The target was a HIRAN domain-containing protein from Methanobrevibacter. Its binding site combined an aromatic patch, contributed by a helix and a strand, with polar and acidic loops.

The target sequence was: MVDFSEMFITVNGTSFFHGVKPFQIGSILKLVKDPENLHDGEAIKVLMRYAGQVGFVANSPKTVAKGAMSAGRIYDKIMNPDYAKVRFIFKDSIIAQVLSHDELEQEKSDENSDVNKI

The binder, a nanobody, started as: QVQLQESGGGLVQAGGSLRLSCAASGSTSGIYQSGWYRQAPGKQRELVAAIIVAGITIYANSVKGRFTISRDNAANTVYLQMNSLKPEDTAVYYCNVKVVSSSLDSYDYWGQGTQVTVSS

Co-folded model of the target and the binder:
């Protein structure tokens, strides 16, 4: 049985960090829960290799892309850390898909994958 | 909460130099800007210098060419190198960080302040 994740997320807040320049289709993102965040108990940081934090998983109806899940909806469905891959880039919107268990295992087997390096 | 520990203030003669340090600890996630403000007696607090995550720096016109802000990300510490000090630089210097939440709200945190006194 193939176990695919249908969980898409939106990365926002990029202008506070490095802008949209670090992101490419296929970029590996590390998702790190930040339960000690005083201002948001559902905060999920988004990190990339070399850049560090590049944004957050969006958690507002105004910032979550249509068809994607908010940080609050995905919080209890992901590991800490977990990983996603950028699938779409539209203007200032970065949309990534949370890796399924099988997809994560495939990435881990590739020594060049950023999953092994973030 | 972010905790800020300032150091490096003191008394110096005009033309001298000082280096201020500000170490950040606690919940430092989401810090996107760090900097220094100063407040002289009877005046409003004013921005002196700031640095953001991407390394872009901002200086008040009155300190350009004399002050340099820098950051050590591994130590969560920001520095203000102050050269060619003038009596009008006398003030309490406050470390400031700005934190963005996942809702994209921004919050300010402040240090206790360190006195810089420049004698003529």
């Amino acid at each position: 049985m193939v176990d695919f994740s249908e969980m898409f997320i939106t990365v926002n807040g990029t202008s506070f960090f490095h802008g949209v320049k670090p992101f490419q289709i296929g970029s590996i993102l590390k998702l790190v829960k930040d339960p000690e965040n005083l201002h948001d108990g559902e905060a999920i940081k988004v990190l990339m290799r070399y850049a560090g934090q590049v944004g957050f998983v969006a958690n507002s109806p105004k910032t979550v892309a249509k068809g994607a899940m908010s940080a609050g909806r995905i919080y209890d469905k992901i590991m800490n850390p977990d990983y996603a891959k950028v699938r779409f880039i539209f203007k200032d919107s970065i949309i990534a898909q949370v890796l399924s268990h099988d997809e994560l295992e495939q990435e881990k087997s590739d020594e060049n994958s950023d999953v092994n390096k973030i | 909460q972010v905790q800020l520990q300032e150091s490096g203030g003191g008394l110096v003669q005009a033309g001298g130099s000082l280096r201020l340090s500000c170490a950040a600890s606690g919940s430092t996630s989401g810090i996107y800007q760090s900097g220094w403000y100063r407040q002289a007696p009877g005046k409003q607090r004013e921005l002196v210098a700031a640095i953001i995550v991407a390394g872009i720096t901002i200086y008040a016109n009155s300190v350009k060419g004399r002050f340099t802000i820098s950051r050590d990300n591994a130590a969560n510490t920001v520095y203000l190198q102050m050269n060619s000090l003038k009596p009008e630089d006398t003030a309490v210097y406050y470390c400031n960080v700005k934190v963005v939440s996942s809702s994209l709200d921004s919050y300010d945190y402040w240090g206790q302040g360190t006195q810089v006194t420049v004698s003529s």

Every structure and binding outcome here was computed, and none came from an experiment. Residues are numbered sequentially along each chain, not by an antibody scheme.

At the start, the binder's Tyr32, Val53 and Val100, one from each of its CDR loops, together covered target Phe16, Phe17, His18 and Phe56. Binder Ser29, Ser102 and Tyr109 hydrogen-bonded to target Asp34, Asp40 and His39, respectively. Each design was made from, and compared with, the best sequence so far, which I'll call the parent sequence.

We began with Leu104→Gly in CDR3. According to the prediction, it bound worse than the parent sequence. The leucine had rested against target Asn12, Gly13 and Phe16, and with glycine the binder could not be placed reliably. Removing the side chain probably took away useful nonpolar packing.

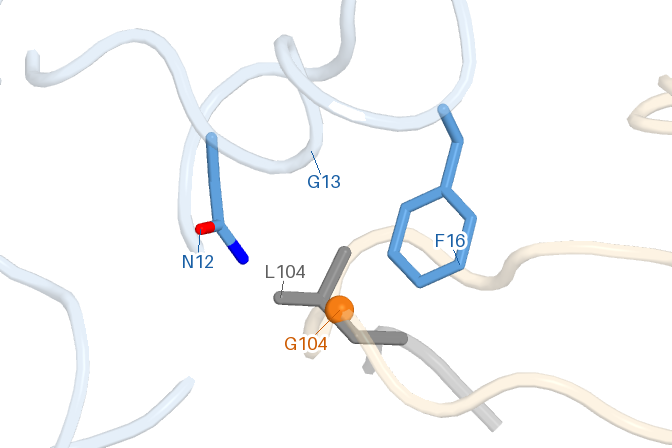
Leu104→Gly is shown beside target Asn12, Gly13 and Phe16, with old side chains gray, new ones orange and target residues blue in all close-ups. Throughout, dashed lines are the polar contacts of just the one model drawn; only those that persist from model to model count as bonds in the text.

With Ser103→Thr, Leu104→Phe and Tyr107→Phe, the modelled interface was weaker. In the parent sequence, binder Ser103 grazed target Asp40, Leu104 lay against target Phe16, and Tyr107 against target His39. No dependable arrangement emerged for the variant, so we couldn't single out one replacement.

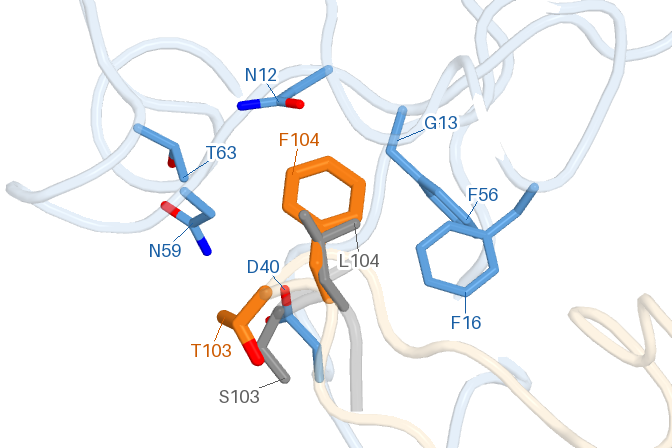
Leu104→Phe and Ser103→Thr are shown with target residues including Asn12, Phe16 and Asp40.

The design combining Ile52→Asn, Lys98→Arg and Leu104→Gly looked like a worse binder in the computation, and its position on the target was uncertain. Binder Ile52 and Lys98 had made no lasting contact. The glycine, already unfavorable alone, may have been enough to explain the loss.

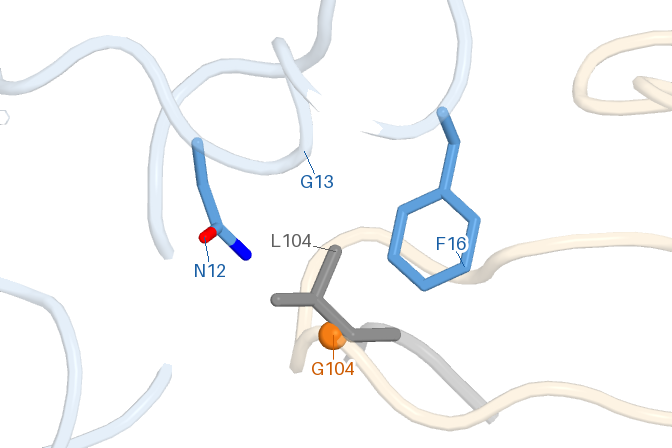
Leu104→Gly is shown with target Asn12, Gly13 and Phe16.

Val100→Tyr, Leu104→Gln and Tyr107→His together were predicted to weaken binding. Binder Val100 had nestled among target Phe16, Phe17 and Phe56. Tyrosine may have crowded that spot while glutamine made position 104 more polar, but there was no trustworthy complex in which to check either idea.

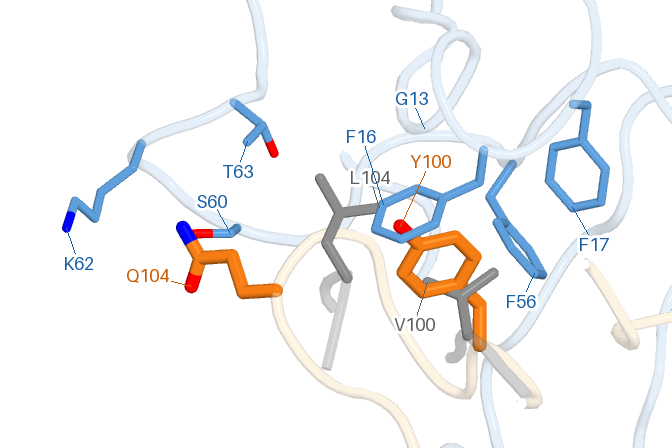
Val100→Tyr and Leu104→Gln are overlaid on the parent's pose, near target Phe16, Phe17 and Phe56.

For Tyr32→Arg with Tyr107→His, the computed interface was poorer. These binder tyrosines had leaned on target Phe16 and His39, respectively, and the variant found no convincing fit. A charged arginine might have suited the aromatic patch badly, though it wasn't tested alone.

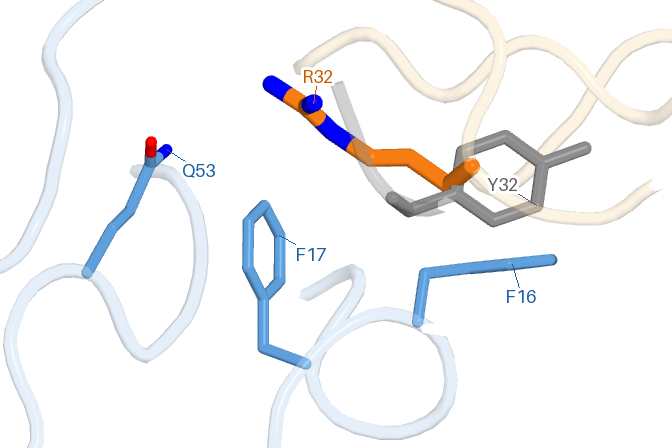
Tyr32→Arg is shown with target Phe16, Phe17 and Gln53.

The design carrying Gly30→Pro, Ser101→Leu and Ser103→Met came out as a weaker predicted binder. The original residues had only skimmed the target, and the new ones couldn't be located with confidence, so contacts offered little explanation. The starting nanobody remained the parent sequence.

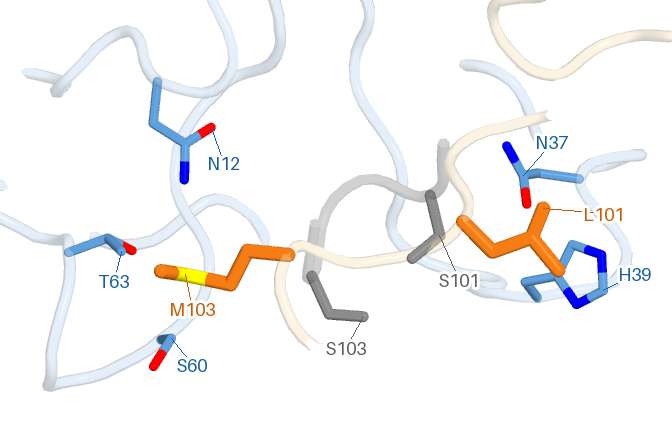
Ser103→Met and Ser101→Leu are overlaid on the parent's pose, near target Asn12, His39 and Ser60.

Next came Ile58→Lys with Ser106→Thr, which the prediction had binding better than the parent sequence. Binder position 58 made no stable contact either way. Thr106, unlike the serine, packed against target Phe16, plausibly helped by its extra methyl group. The backbone of binder Ser102 also gained a hydrogen bond to target Asn12, while binder Leu104 left target Gly13. Neither replacement was isolated, and both were carried forward.

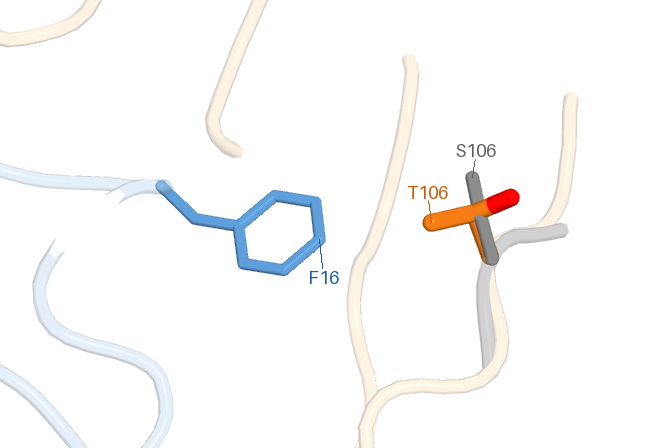
Ser106→Thr is shown beside target Phe16.

With Tyr109→Leu in CDR3, the modelled interface was stronger. The tyrosine's hydrogen bond to target His39 disappeared, and leucine made no persistent contact. Elsewhere, binder Ser27 gained a hydrogen bond to target Asp34 and packing on target Glu36, and the backbone of binder Ser102 bonded to target Asp40. Giving up one contact perhaps let the loops settle better. The replacement was kept.

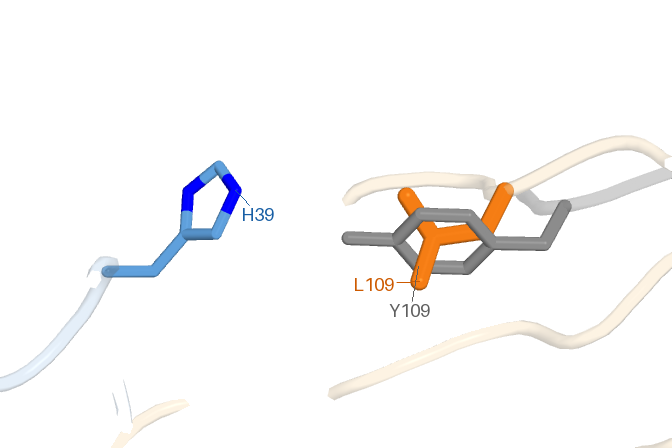
Tyr109→Leu is shown beside target His39.

The design with Gly26→His, Ile31→Met and Ile52→Thr looked like a better binder in the model. Binder positions 26 and 52 had no regular contact before or after, and position 31 still just brushed target Phe17. The gain may have been indirect. Binder Thr28 and the Ser29 backbone now hydrogen-bonded to target Asp34, Ser27 gave up its recent contacts, and Tyr32 reached target Phe17. All three replacements entered the parent sequence.

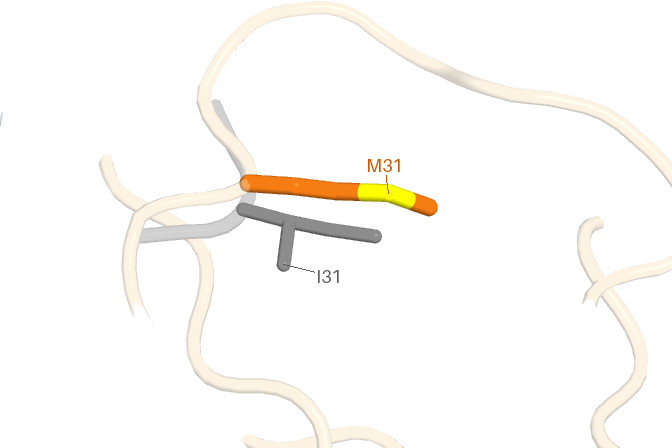
Ile31→Met is shown, with no target residue near enough to draw.

Leu104→Met was predicted to bind about as well as the parent sequence. By now the leucine packed only against target Asn12. Methionine also reached target Gly13 and Phe16, but binder Ser102 lost its backbone bond to target Asn12. These effects may have cancelled, and leucine stayed.

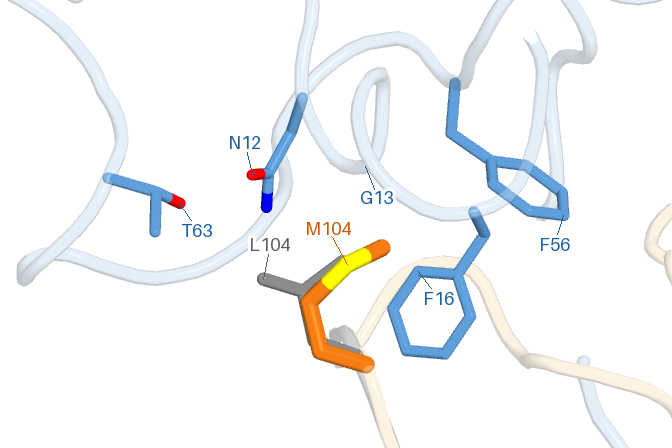
Leu104→Met is shown with target residues including Asn12, Gly13 and Phe16.

For Tyr32→Phe, Ser101→Tyr and Leu104→Tyr, computed binding was far weaker. Binder Phe32 kept the aromatic contacts. Tyr101 traded target Asp40 for packing on His39 and a backbone hydrogen bond to Asn37, and Tyr104 lay on target Thr63 instead of Asn12. Despite new bonds elsewhere, binder Thr28 and Ser29 lost their hydrogen bonds to target Asp34, suggesting that bulk in CDR3 had disturbed CDR1.

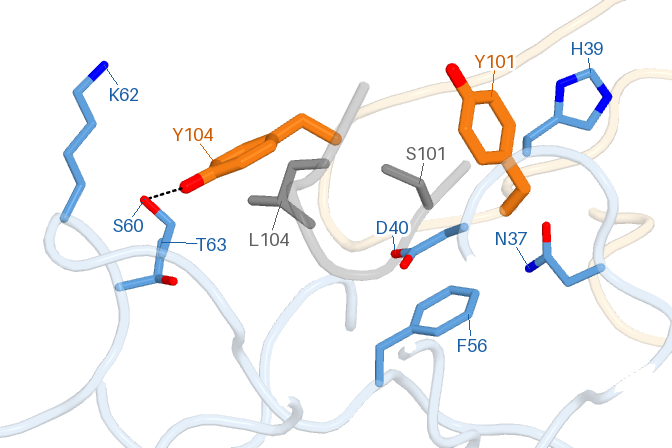
Ser101→Tyr and Leu104→Tyr are shown with target residues including Asn37, His39 and Thr63.

Ser29→Val, Ser102→Asn and Ser103→Asn gave a much poorer predicted binder. Val29 preserved the packing but lacked serine's hydrogen bonds to target Asp34 and Asn37. Asn102 bonded to the backbone of target Val57 in place of target Asn12 and Asp40, and binder position 103 stayed marginal. Packing apparently couldn't make up for the serines' polar network.

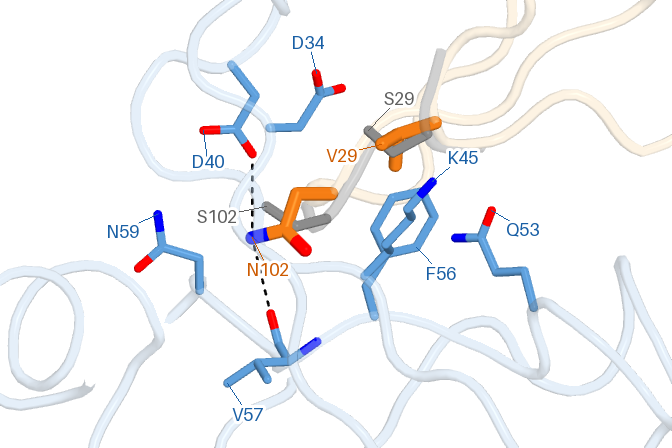
Ser102→Asn and Ser29→Val are shown with target residues including Asp34, Asp40 and Val57.

Then came Ser29→Asn, Ser103→Leu and Leu104→Ser, predicted to bind far worse than the parent sequence. Binder Asn29 still hydrogen-bonded to target Asp34, but no longer through its backbone, and the bond to target Asn37 was gone. Leu103 gained packing on target Asn59 and Ser60, while Ser104 scarcely reached target Asn12. The losses at binder positions 29 and 104 plausibly outweighed that gain.

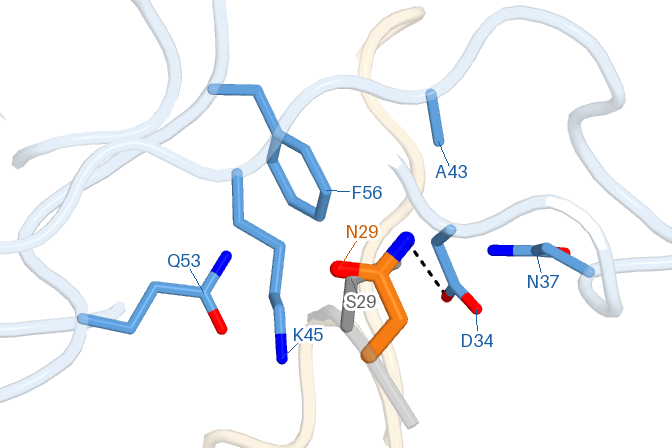
Ser29→Asn is shown with target residues including Asp34, Asn37 and Lys45.

With Leu104→Asp alone, the modelled interface weakened. Aspartate hydrogen-bonded to target Asn12 where leucine had packed, and binder Ser103 gained a bond to the backbone of target Asn59. Those bonds may not have repaid the cost of drawing a charged group away from water.

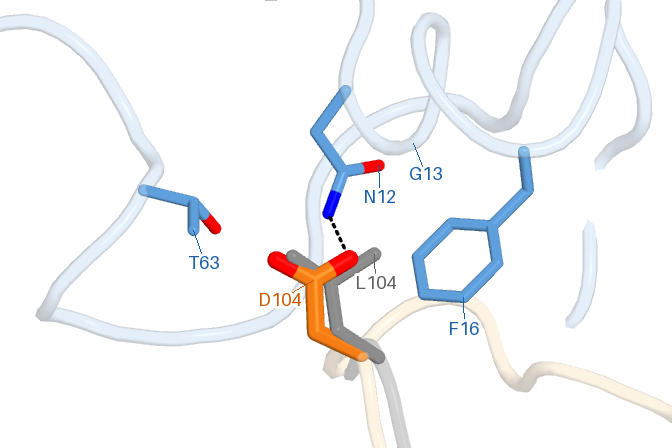
Leu104→Asp is shown with target Asn12, Gly13, Phe16 and Thr63.

The Gly30→Asp design looked like a worse binder in the prediction. This CDR1 residue kept its backbone bond to target Gln53 and added packing on target Phe56, but it brought a negative charge close to target Asp34. Repulsion probably explained why binder Thr28 and Ser29 lost their hydrogen bonds to that aspartate.

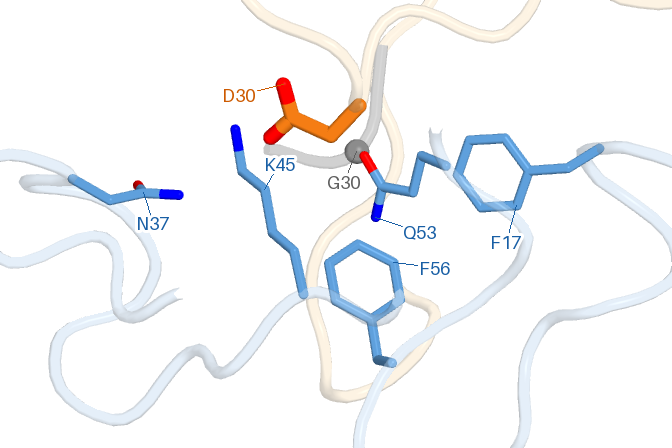
Gly30→Asp is shown with target residues including Lys45, Gln53 and Phe56.

Tyr32→Leu with Val100→Tyr was computed to bind far worse. Binder Leu32 held on to target Phe16 and Phe17 and added Phe56, whereas Tyr100 left the first two for Phe56. The binder shifted, and its Thr28 and Ser29 lost contacts with target Asp34. Tyrosine may have been too large for the valine's place, though the leucine could have contributed.

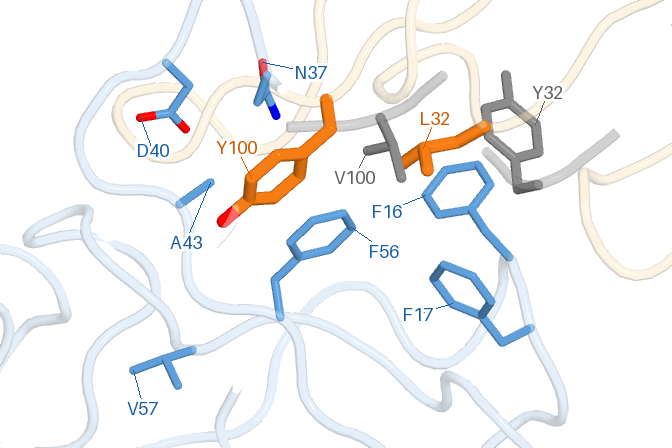
Val100→Tyr and Tyr32→Leu are shown with target residues including Phe16, Phe17 and Phe56.

For Met31→Ala, the predicted interface was weaker. Both side chains only grazed target Phe17, so direct contact didn't explain it. However, the hydrogen bonds from binder Thr28 to target Asp34 and from binder Ser29 to target Asn37 vanished, hinting that methionine helped shape CDR1.

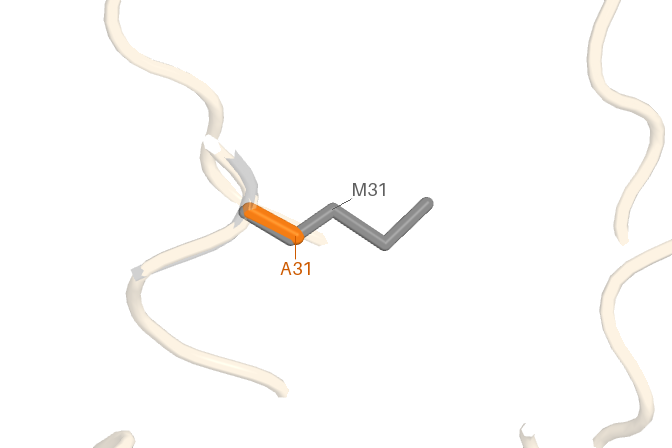
Met31→Ala is shown, with no target residue within drawing distance.

The design with Gly30→Arg, Val100→Leu and Thr106→Ala appeared a far worse binder in the model. Binder Gly30 had bonded through its backbone to target Gln53, while Val100 and Thr106 both lay on target Phe16. The variant had no reliable placement, leaving crowding and lost packing as possible causes.

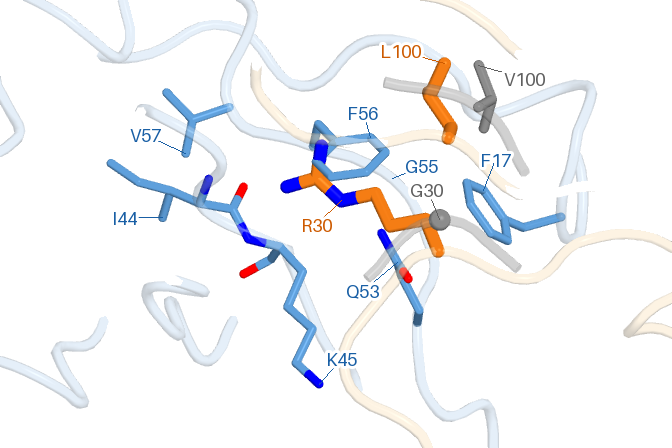
Gly30→Arg and Val100→Leu are overlaid on the parent's pose, near target Phe17, Gln53 and Phe56.

The best design overall therefore carried Gly26→His, Ile31→Met, Ile52→Thr, Ile58→Lys, Ser106→Thr and Tyr109→Leu. It was predicted to bind far better than the start, with moderate confidence in its interface.

Its sequence was: QVQLQESGGGLVQAGGSLRLSCAASHSTSGMYQSGWYRQAPGKQRELVAAITVAGITKYANSVKGRFTISRDNAANTVYLQMNSLKPEDTAVYYCNVKVVSSSLDTYDLWGQGTQVTVSS

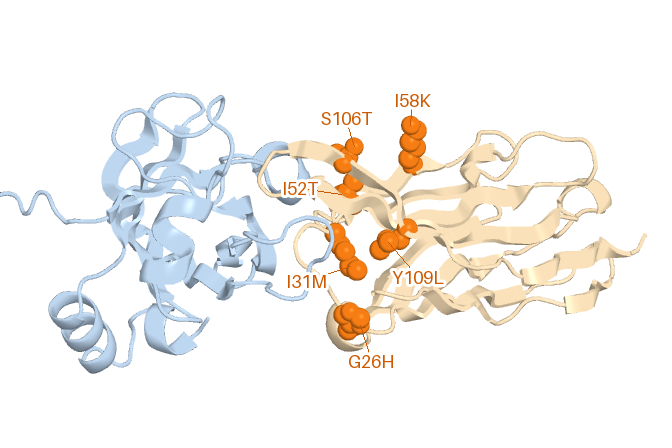
The whole final complex is shown with the target pale blue, the binder pale orange and the side chains that differ from the start as orange spheres.

So what did this target want from a binder? The predictions favored small polar residues facing its acidic loop, with binder Thr28 and Ser29 bonding to target Asp34, and binder Ser102 to target Asp40 and Asn12. Binder Gly30 supplied a backbone bond to target Gln53, and methionine did better than alanine next door. Over target Phe16 and Phe17, the favored design placed the ring of Tyr32 and the compact, branched Val53, Val100 and Thr106, with its Tyr107 against target His39. Binder position 104 did best with a medium-sized nonpolar side chain, leucine or methionine.

The predictions argued against a negative charge at binder position 30 and against glycine or aspartate at 104. Less certainly, since those replacements came in groups, they discouraged enlarging positions 100 and 101 or exchanging the serines at 29 and 102. Above all, they favored preserving CDR1's hydrogen bonds to target Asp34, whose loss repeatedly accompanied weaker predicted binding even when new contacts formed elsewhere.